Researcher: An arginine on a helix of the target reaches into a cluster of acidic side chains on our antibody Fv. The target is the G-type lysozyme inhibitor from Lysobacter, possibly just one domain of it.

Target sequence: MPRFLRWLALGLALAGAAATAEDRKTVQAVQFAKGASASSVSGRVHGYDTASYTLGAKAGQTMEVRLTGSANAYFNVIAPGQDFAMEDAIERTEWSGELPADGSYRIEVFQPRAQARRGETAQYTIHFRID

Starting design: VH: EVQLVESGGGLVQPGGSLRLSCAASGFTLSDYEMHWVRQAPGKGLEWVASIEASADVTSYADSVKGRFTISADTSKNTAYLQMNSLRAEDTAVYYCAREALPTPSIPNADYFDYWGQGTLVTVSS VL: DIQMTQSPSSLSASVGDRVTITCRASQSTNSLLAWYQQKPGKAPKLLIYSFTKLHSGVPSRFSGSRSGTDFTLTISSLQPEDFATYYCQQLKGTIFTFGQGTKVEIK

The two are predicted to dock like this:
């Protein structure tokens, strides 16, 4: 599937204009390079910020998600049309599962509440694979 | 043995003030996040406030913001709740509770593993 | 704010009965859910954390389960010491929220 092999860095570097008193929530579409089934993105979350990654997928595919680079970064996997994480994909540092639906999956990276309230920053690399 | 002992409750008129104490033993208070949870007569539990004493980080329920102040004295292993501008709806048993520590598999320990026996606050006109 | 609605508000049961208590969140949260037991005149005590995990010293007749935003506490064979009020609890943001409670009474 060679189509759409470009990164969509939604407001990546310039979303700083939206840096207000409220928590920052970023969203970034992940696209695989032509011929690839995997991709990696480096990122960071400060305080209660979240960083979301969206991936299009089809029911029956297997998705793998893994965080490296921080002991304090975790993720949730949210299926298309849902606003809560899949049961086995809450607060994970790695996850693999067969996808239940077609559509856009959201992988939401965050740091635990204790680190968030202290104003800490987690720097990580997140790794995606869809087969 | 982990123990939490609340004190300082009593009868107060509306608009008055009270300071509650929670004396901790069997653990170092500054290693934990401490909470106040209240229960009005015949009613359910309502979370009030939290403090992480080591970082001096606090949170409050909207119903008490601006009126209540949670604090800790780590040298006395004791948490406090200063309650100002008290209202009839603040009448409750006030419990001190300890939040469990996280583990690698449970990075958010969002529950209270030990509770005190409570102290009654009555706000009566 | 999240609301936690328990059902039933009260129930009557006999020793040996299977008892099921349900807790429903008004909106989703990715926080873990806990269950507490409170006997009259006593402080609450933790029964279950992380949806399904038994706190130390809690008998194996207690169990928890989850389906989406619906959570269930089950007592497989009710014992005399289990007559109490049960509360669920979650966190959203920095706010801890309890259910309104379910009183389990002896029939």
């Amino acid at each position: 599937m060679p189509r759409f092999l470009r990164w969509l860095a939604l407001g990546l570097a310039l979303a700083g204009a939206a840096a207000t008193a409220e928590d920052r929530k970023t969203v970034q579409a992940v696209q695989f390079a032509k011929g690839a089934s995997a991709s990696s993105v480096s990122g960071r979350v400060h305080g209660y910020d979240t960083a979301s990654y969206t991936l299009g997928a089809k029911a029956g595919q297997t998705m793998e998600v893994r965080l490296t680079g921080s002991a304090n970064a975790y993720f949730n996997v949210i299926a298309p049309g849902q606003d809560f994480a899949m049961e086995d994909a809450i607060e994970r540092t790695e996850w693999s599962g067969e996808l239940p639906a077609d559509g856009s999956y959201r992988i939401e990276v965050f740091q635990p509440r204790a680190q968030a309230r202290r104003g800490e920053t987690a720097q990580y690399t997140i790794h995606f694979r869809i087969d | 043995e982990v123990q939490l002992v609340e004190s300082g409750g009593g009868l107060v008129q509306p608009g008055g003030s009270l300071r509650l104490s929670c004396a901790a033993s069997g653990f170092t208070l500054s290693d934990y996040e401490m909470h106040w949870v209240r229960q009005a007569p015949g009613k359910g539990l309502e979370w009030v406030a939290s403090i992480e004493a080591s970082a001096d980080v606090t949170s409050y329920a909207d119903s008490v913001k601006g009126r209540f102040t949670i604090s800790a004295d780590t040298s006395k292993n004791t948490a406090y709740l200063q309650m100002n501008s008290l209202r009839a709806e603040d009448t409750a048993v006030y419990y001190c509770a300890r939040e469990a520590l996280p583990t690698p598999s449970i990075p958010n320990a969002d529950y209270f593993d030990y509770w005190g026996q409570g102290t009654l606050v009555t706000v009566s006109s | 704010d999240i609301q936690m609605t328990q059902s039933p508000s009260s129930l009557s049961a006999s020793v040996g009965d299977r008892v099921t208590i349900t807790c429903r969140a008004s909106q989703s949260t990715n926080s873990l859910l806990a269950w507490y037991q409170q006997k009259p005149g006593k402080a609450p005590k933790l029964l279950i954390y992380s949806f399904t995990k038994l706190h130390s010293g809690v008998p194996s007749r207690f169990s928890g389960s989850r389906s989406g935003t619906d959570f269930t506490l089950t007592i497989s064979s009710l014992q005399p010491e289990d007559f109490a009020t049960y509360y669920c609890q979650q966190l959203k943001g920095t706010i801890f929220t309890f259910g309104q409670g379910t009183k389990v009474e002896i029939k």

Modeller: That is Arg113, with numbering sequential along each chain, including VH and VL. Every structure and binding outcome here is computed, not measured.

Researcher: How does the starting design sit?

Modeller: VH Glu33, Glu99 and Asp110 form salt bridges with target Arg113, while VH Glu33 and Glu52 reach target Arg117. CDR-H3 lies against target Tyr74, Glu91 and Pro112, and CDR-L1 meets the target loop at Asp83 to Ala85. Each step modifies the incumbent, the best design so far.

Researcher: Does VH E52L/P104I bind more tightly or more loosely than the starting design?

Modeller: More loosely, by prediction. Glu52 in CDR-H2 forms salt bridges with target Arg117 and Arg118, whereas leucine only rests against them. Position 104 in CDR-H3 grazes target Tyr74 as either proline or isoleucine. Lost charge pairing is the likelier cause, though the changes come together.

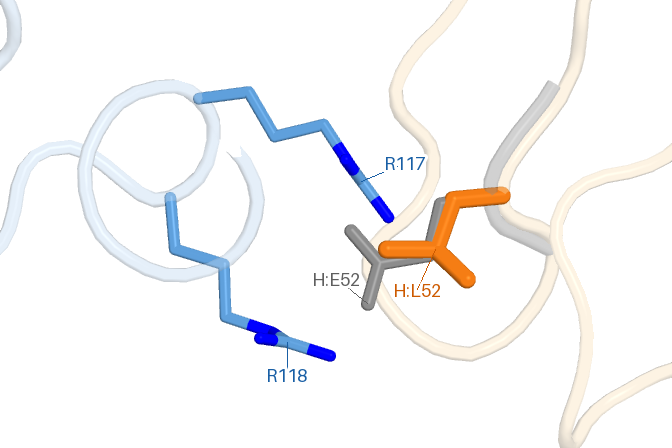
VH E52L beside target Arg117 and Arg118, with the old side chain gray, the new one orange and target residues blue. Dashes in these pictures mark polar contacts in a single prediction; a bond that most other predictions lack is treated as absent in the text.

Researcher: Does VH E52W/D110N show enhanced affinity over the incumbent?

Modeller: No, predicted affinity is diminished. Trp52 lies against target Ala114 and Arg117 but cannot make glutamate's salt bridges. In CDR-H3, Asn110 hydrogen-bonds to target Arg113 where aspartate had a salt bridge. Both changes remove negative charge facing arginines, so either could be responsible.

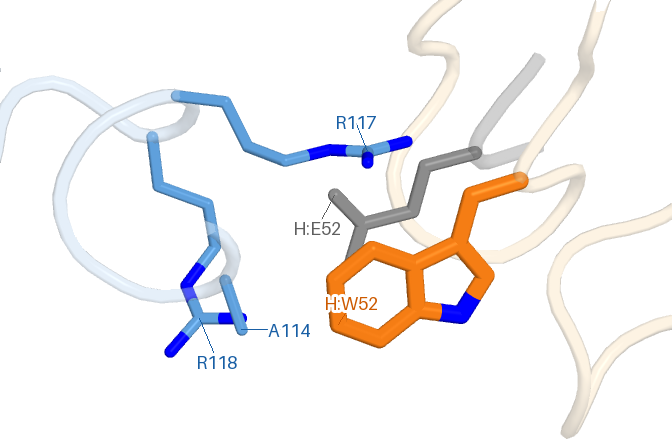
VH E52W with target Ala114, Arg117 and Arg118.

Researcher: Would VH E33W with VL L32M be a move backward or forward?

Modeller: A long way backward in the predictions. Glu33 in CDR-H1 pairs with both target Arg113 and Arg117, while tryptophan merely leans on Arg117. The salt bridge from VH Glu52 to target Arg118 also disappears. VL Met32 gains packing against target Ile90, but that seems poor compensation for a disrupted charge network.

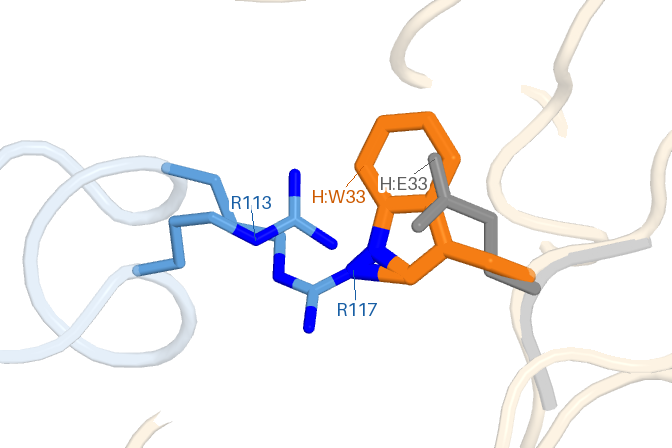
VH E33W with target Arg113 and Arg117, the old binder laid onto the new pose.

Researcher: Should I be worried or hopeful about VH V57D with VL N30A?

Modeller: Worried, as binding is predicted to worsen greatly. Asp57 in CDR-H2 keeps valine's contact with target Arg117 and adds a salt bridge. However, Asn30 in CDR-L1 sits against target Asn76 and hydrogen-bonds to the Ala85 backbone, and alanine gives up that bond and most of the contact. That loss may dominate, or the extra acid may crowd its acidic neighbours.

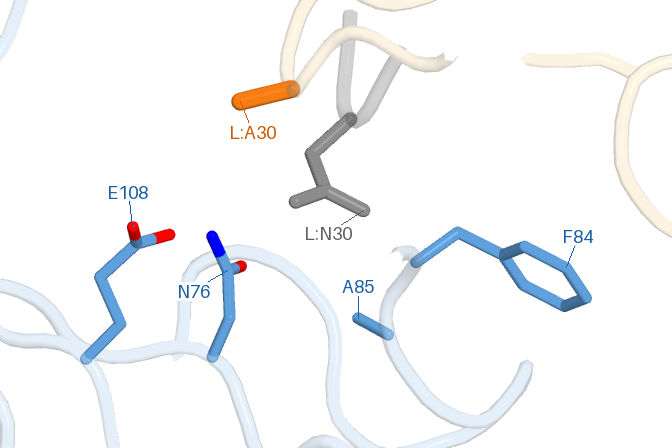
VL N30A with target Asn76, Phe84, Ala85 and Glu108.

Researcher: True or false: VL L91A/G93K would outperform the incumbent.

Modeller: True, it is predicted to bind better and becomes the incumbent. In CDR-L3, Gly93 only brushes target Arg113, whereas lysine forms a salt bridge with target Asp23 and lies against Tyr48. Ala91 loses leucine's contact with Arg113, but VL Phe96 now packs there, and VL Asn30 gains contact with target Phe84. This step alone cannot divide the credit.

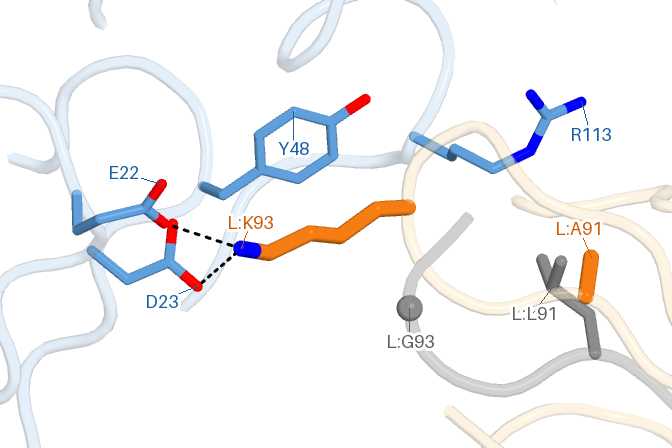
VL G93K and L91A with target Glu22, Asp23, Tyr48 and Arg113.

Researcher: Is binding tighter or looser with VH P107G/D110S?

Modeller: Much looser, as modelled. Pro107 in CDR-H3 nestles against target Tyr74, Glu91 and Pro112, while glycine offers only a backbone hydrogen bond to Glu91. Ser110 reduces the salt bridge with target Arg113 to a hydrogen bond. The loop probably suffers from losing some combination of packing, rigidity and charge.

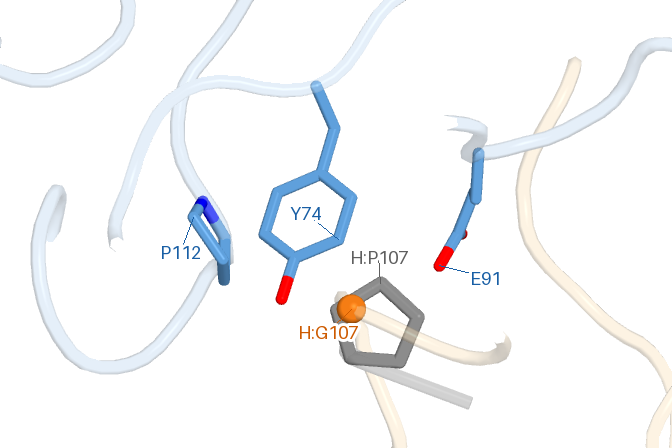
VH P107G with target Tyr74, Glu91 and Pro112.

Researcher: Does VL K93G, which leaves VL Ala91 in place, enhance affinity?

Modeller: No, computed affinity falls. Glycine makes a backbone hydrogen bond to target Arg113, but the salt bridge with Asp23 and the packing on Tyr48 vanish. This isolates the lysine's contribution, and it stays. Its long aliphatic stem and charged tip seem well matched to an aromatic ring near an acid.

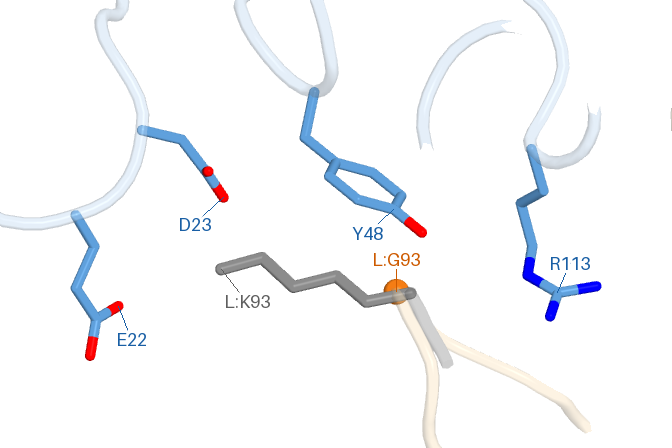
VL K93G with target Glu22, Asp23, Tyr48 and Arg113.

Researcher: Would VL L32P take the design backward or forward?

Modeller: Forward, according to the prediction, so it joins the incumbent. Its own contacts do not explain why: leucine in CDR-L1 skims target Ile90 and Glu91, and proline skims only Glu91. Elsewhere, backbone hydrogen bonds appear from VH Pro104 to target Tyr74 and from VL Lys93 to target Arg113. Proline restricts the backbone and may help the neighbouring loops settle, but that is an inference.

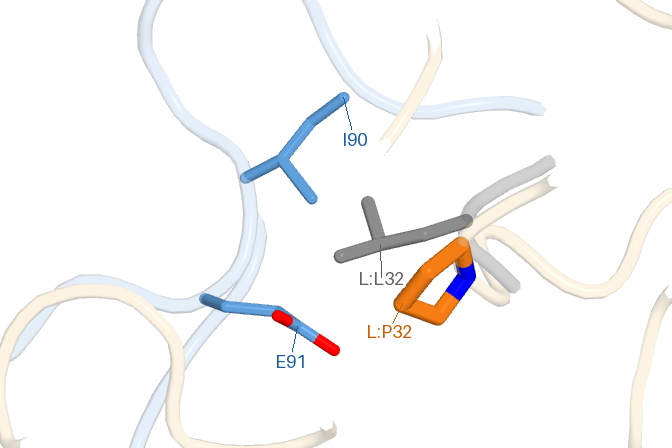
VL L32P with target Ile90 and Glu91.

Researcher: Is VH D110Q with VL P32N cause for concern or for hope?

Modeller: Concern, since predicted binding drops sharply. Gln110 still lies against target Arg113 but has no charge for a salt bridge. Asn32, like proline, hardly meets target Glu91, yet the backbone hydrogen bonds that arrived with proline are gone. Lost charge and a more flexible loop could both contribute.

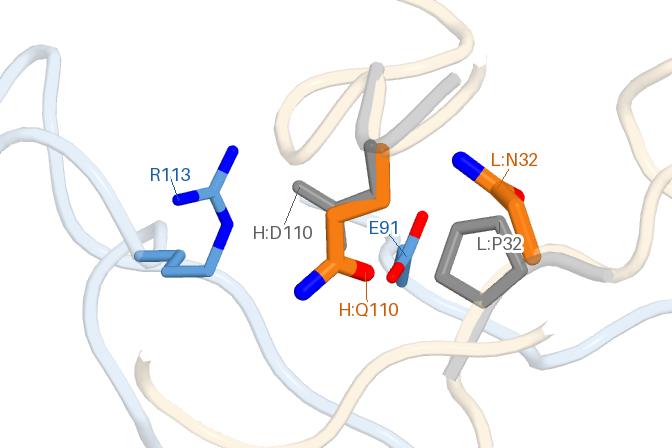
VH D110Q and VL P32N with target Glu91 and Arg113.

Researcher: True or false: VH E52Y/P107A would beat the incumbent.

Modeller: False, it is expected to underperform by a wide margin. Tyr52 rests on target Arg118 in place of the salt bridges to Arg117 and Arg118. Ala107 keeps contact with target Tyr74 and Glu91 but loses Pro112, and VH Pro104 no longer bonds to Tyr74. Neither the aromatic ring nor the methyl group appears to replace what is removed.

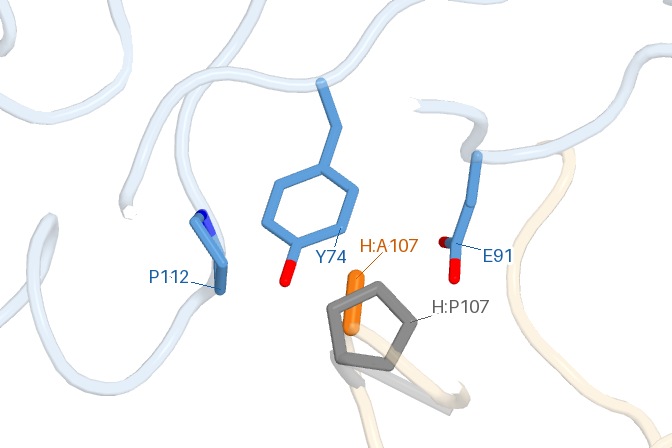
VH P107A with target Tyr74, Glu91 and Pro112.

Researcher: Does VH P107F/D110E tighten or loosen binding?

Modeller: It is predicted to loosen it greatly. The complex is too uncertain to say what replaces Pro107's packing or Asp110's salt bridge with target Arg113. Phenylalanine may be too bulky, or glutamate too long despite retaining the charge, but no reliable contacts support either explanation.

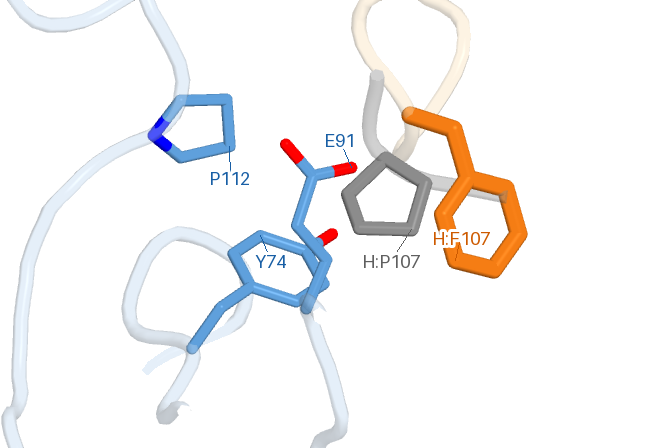
VH P107F with target Tyr74, Glu91 and Pro112.

Researcher: Is affinity enhanced by VH N108E with VL F51G?

Modeller: No, the modelled affinity is lower. Asn108 in CDR-H3 hydrogen-bonds to target Glu91 and the Arg113 backbone. Glutamate keeps the backbone bond and the packing on Glu91 and Pro112, but puts a negative charge beside Glu91. In CDR-L2, Gly51 gives up phenylalanine's hydrophobic contact with target Ile90. Repulsion and lost packing are both plausible costs.

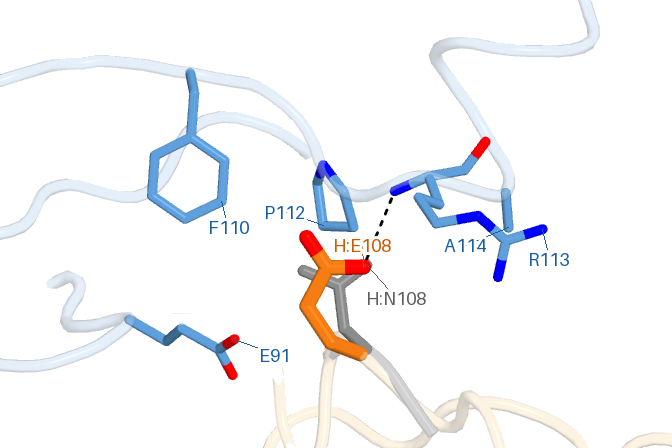
VH N108E with target Glu91, Phe110, Pro112, Arg113 and Ala114.

Researcher: Would VH N108Y alone be an advance or a setback?

Modeller: A large predicted setback. Tyrosine packs against target Glu91, Phe110 and Pro112, but loses asparagine's hydrogen bonds to Glu91 and the Arg113 backbone. VH Pro107 also loses contact with Glu91, and VH Pro104 its bond to Tyr74. Since this is a single change, it suggests that a compact, neutral amide suits the spot better than added aromatic surface.

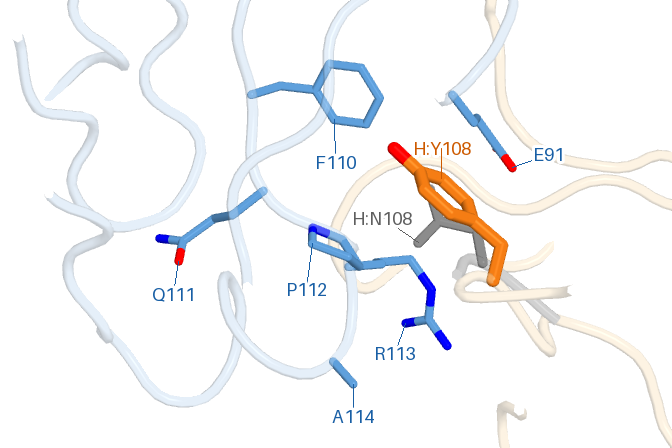
VH N108Y with target Glu91, Phe110, Gln111, Pro112, Arg113 and Ala114.

Researcher: Should I feel uneasy or encouraged about VH P104N/P107A?

Modeller: Uneasy, because binding is predicted to be far weaker. Asn104 has no stable target contact, whereas proline's backbone bonds to target Tyr74. Ala107 only grazes Tyr74, Glu91 and Pro112. VH Ile106 takes over bonding and packing at Tyr74, which suggests that the loop rearranges without these prolines.

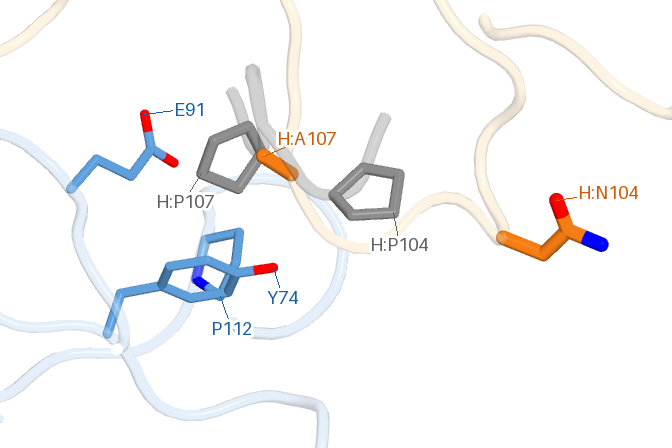
VH P107A and P104N with target Tyr74, Glu91 and Pro112.

Researcher: Which design is best overall?

Modeller: The one carrying VL L32P/L91A/G93K, with VH unchanged. It is predicted to bind far better than the start, and its modelled interface is confident.

Final design: VH: EVQLVESGGGLVQPGGSLRLSCAASGFTLSDYEMHWVRQAPGKGLEWVASIEASADVTSYADSVKGRFTISADTSKNTAYLQMNSLRAEDTAVYYCAREALPTPSIPNADYFDYWGQGTLVTVSS VL: DIQMTQSPSSLSASVGDRVTITCRASQSTNSPLAWYQQKPGKAPKLLIYSFTKLHSGVPSRFSGSRSGTDFTLTISSLQPEDFATYYCQQAKKTIFTFGQGTKVEIK

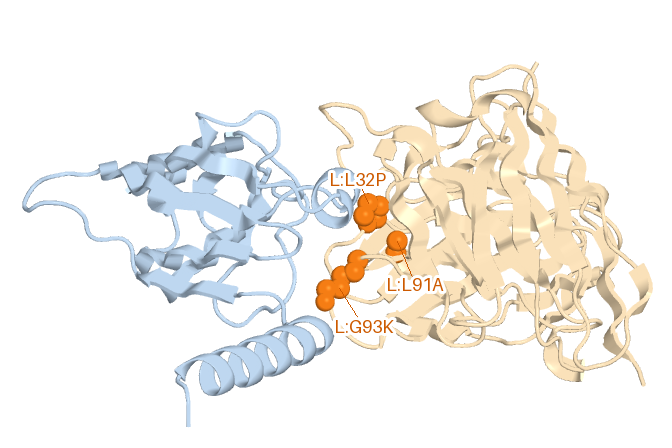
The whole final complex, with the target pale blue, the binder pale orange and side chains that differ from the start as orange spheres.

Researcher: What does this target want from a binder?

Modeller: The predictions favor acids facing target Arg113, Arg117 and Arg118, supplied here by VH Glu33, Glu52, Glu99 and Asp110. Around target Tyr74, Glu91 and Pro112, they favor a compact CDR-H3 with Pro107 for packing and Asn108 for hydrogen bonds. On VL, they favor Lys93 reaching target Asp23 and Tyr48, and Pro32, probably for loop shape. VL Asn30 at the target Ala85 backbone and Phe51 on target Ile90 also look worth keeping.

They discourage neutralizing those acids, replacing the CDR-H3 prolines, and putting an aromatic ring or a negative charge at VH position 108. The evidence is clearest for VL Lys93, VL Pro32 and VH Asn108, which are each changed alone; the other preferences rest on paired changes or modelled contacts.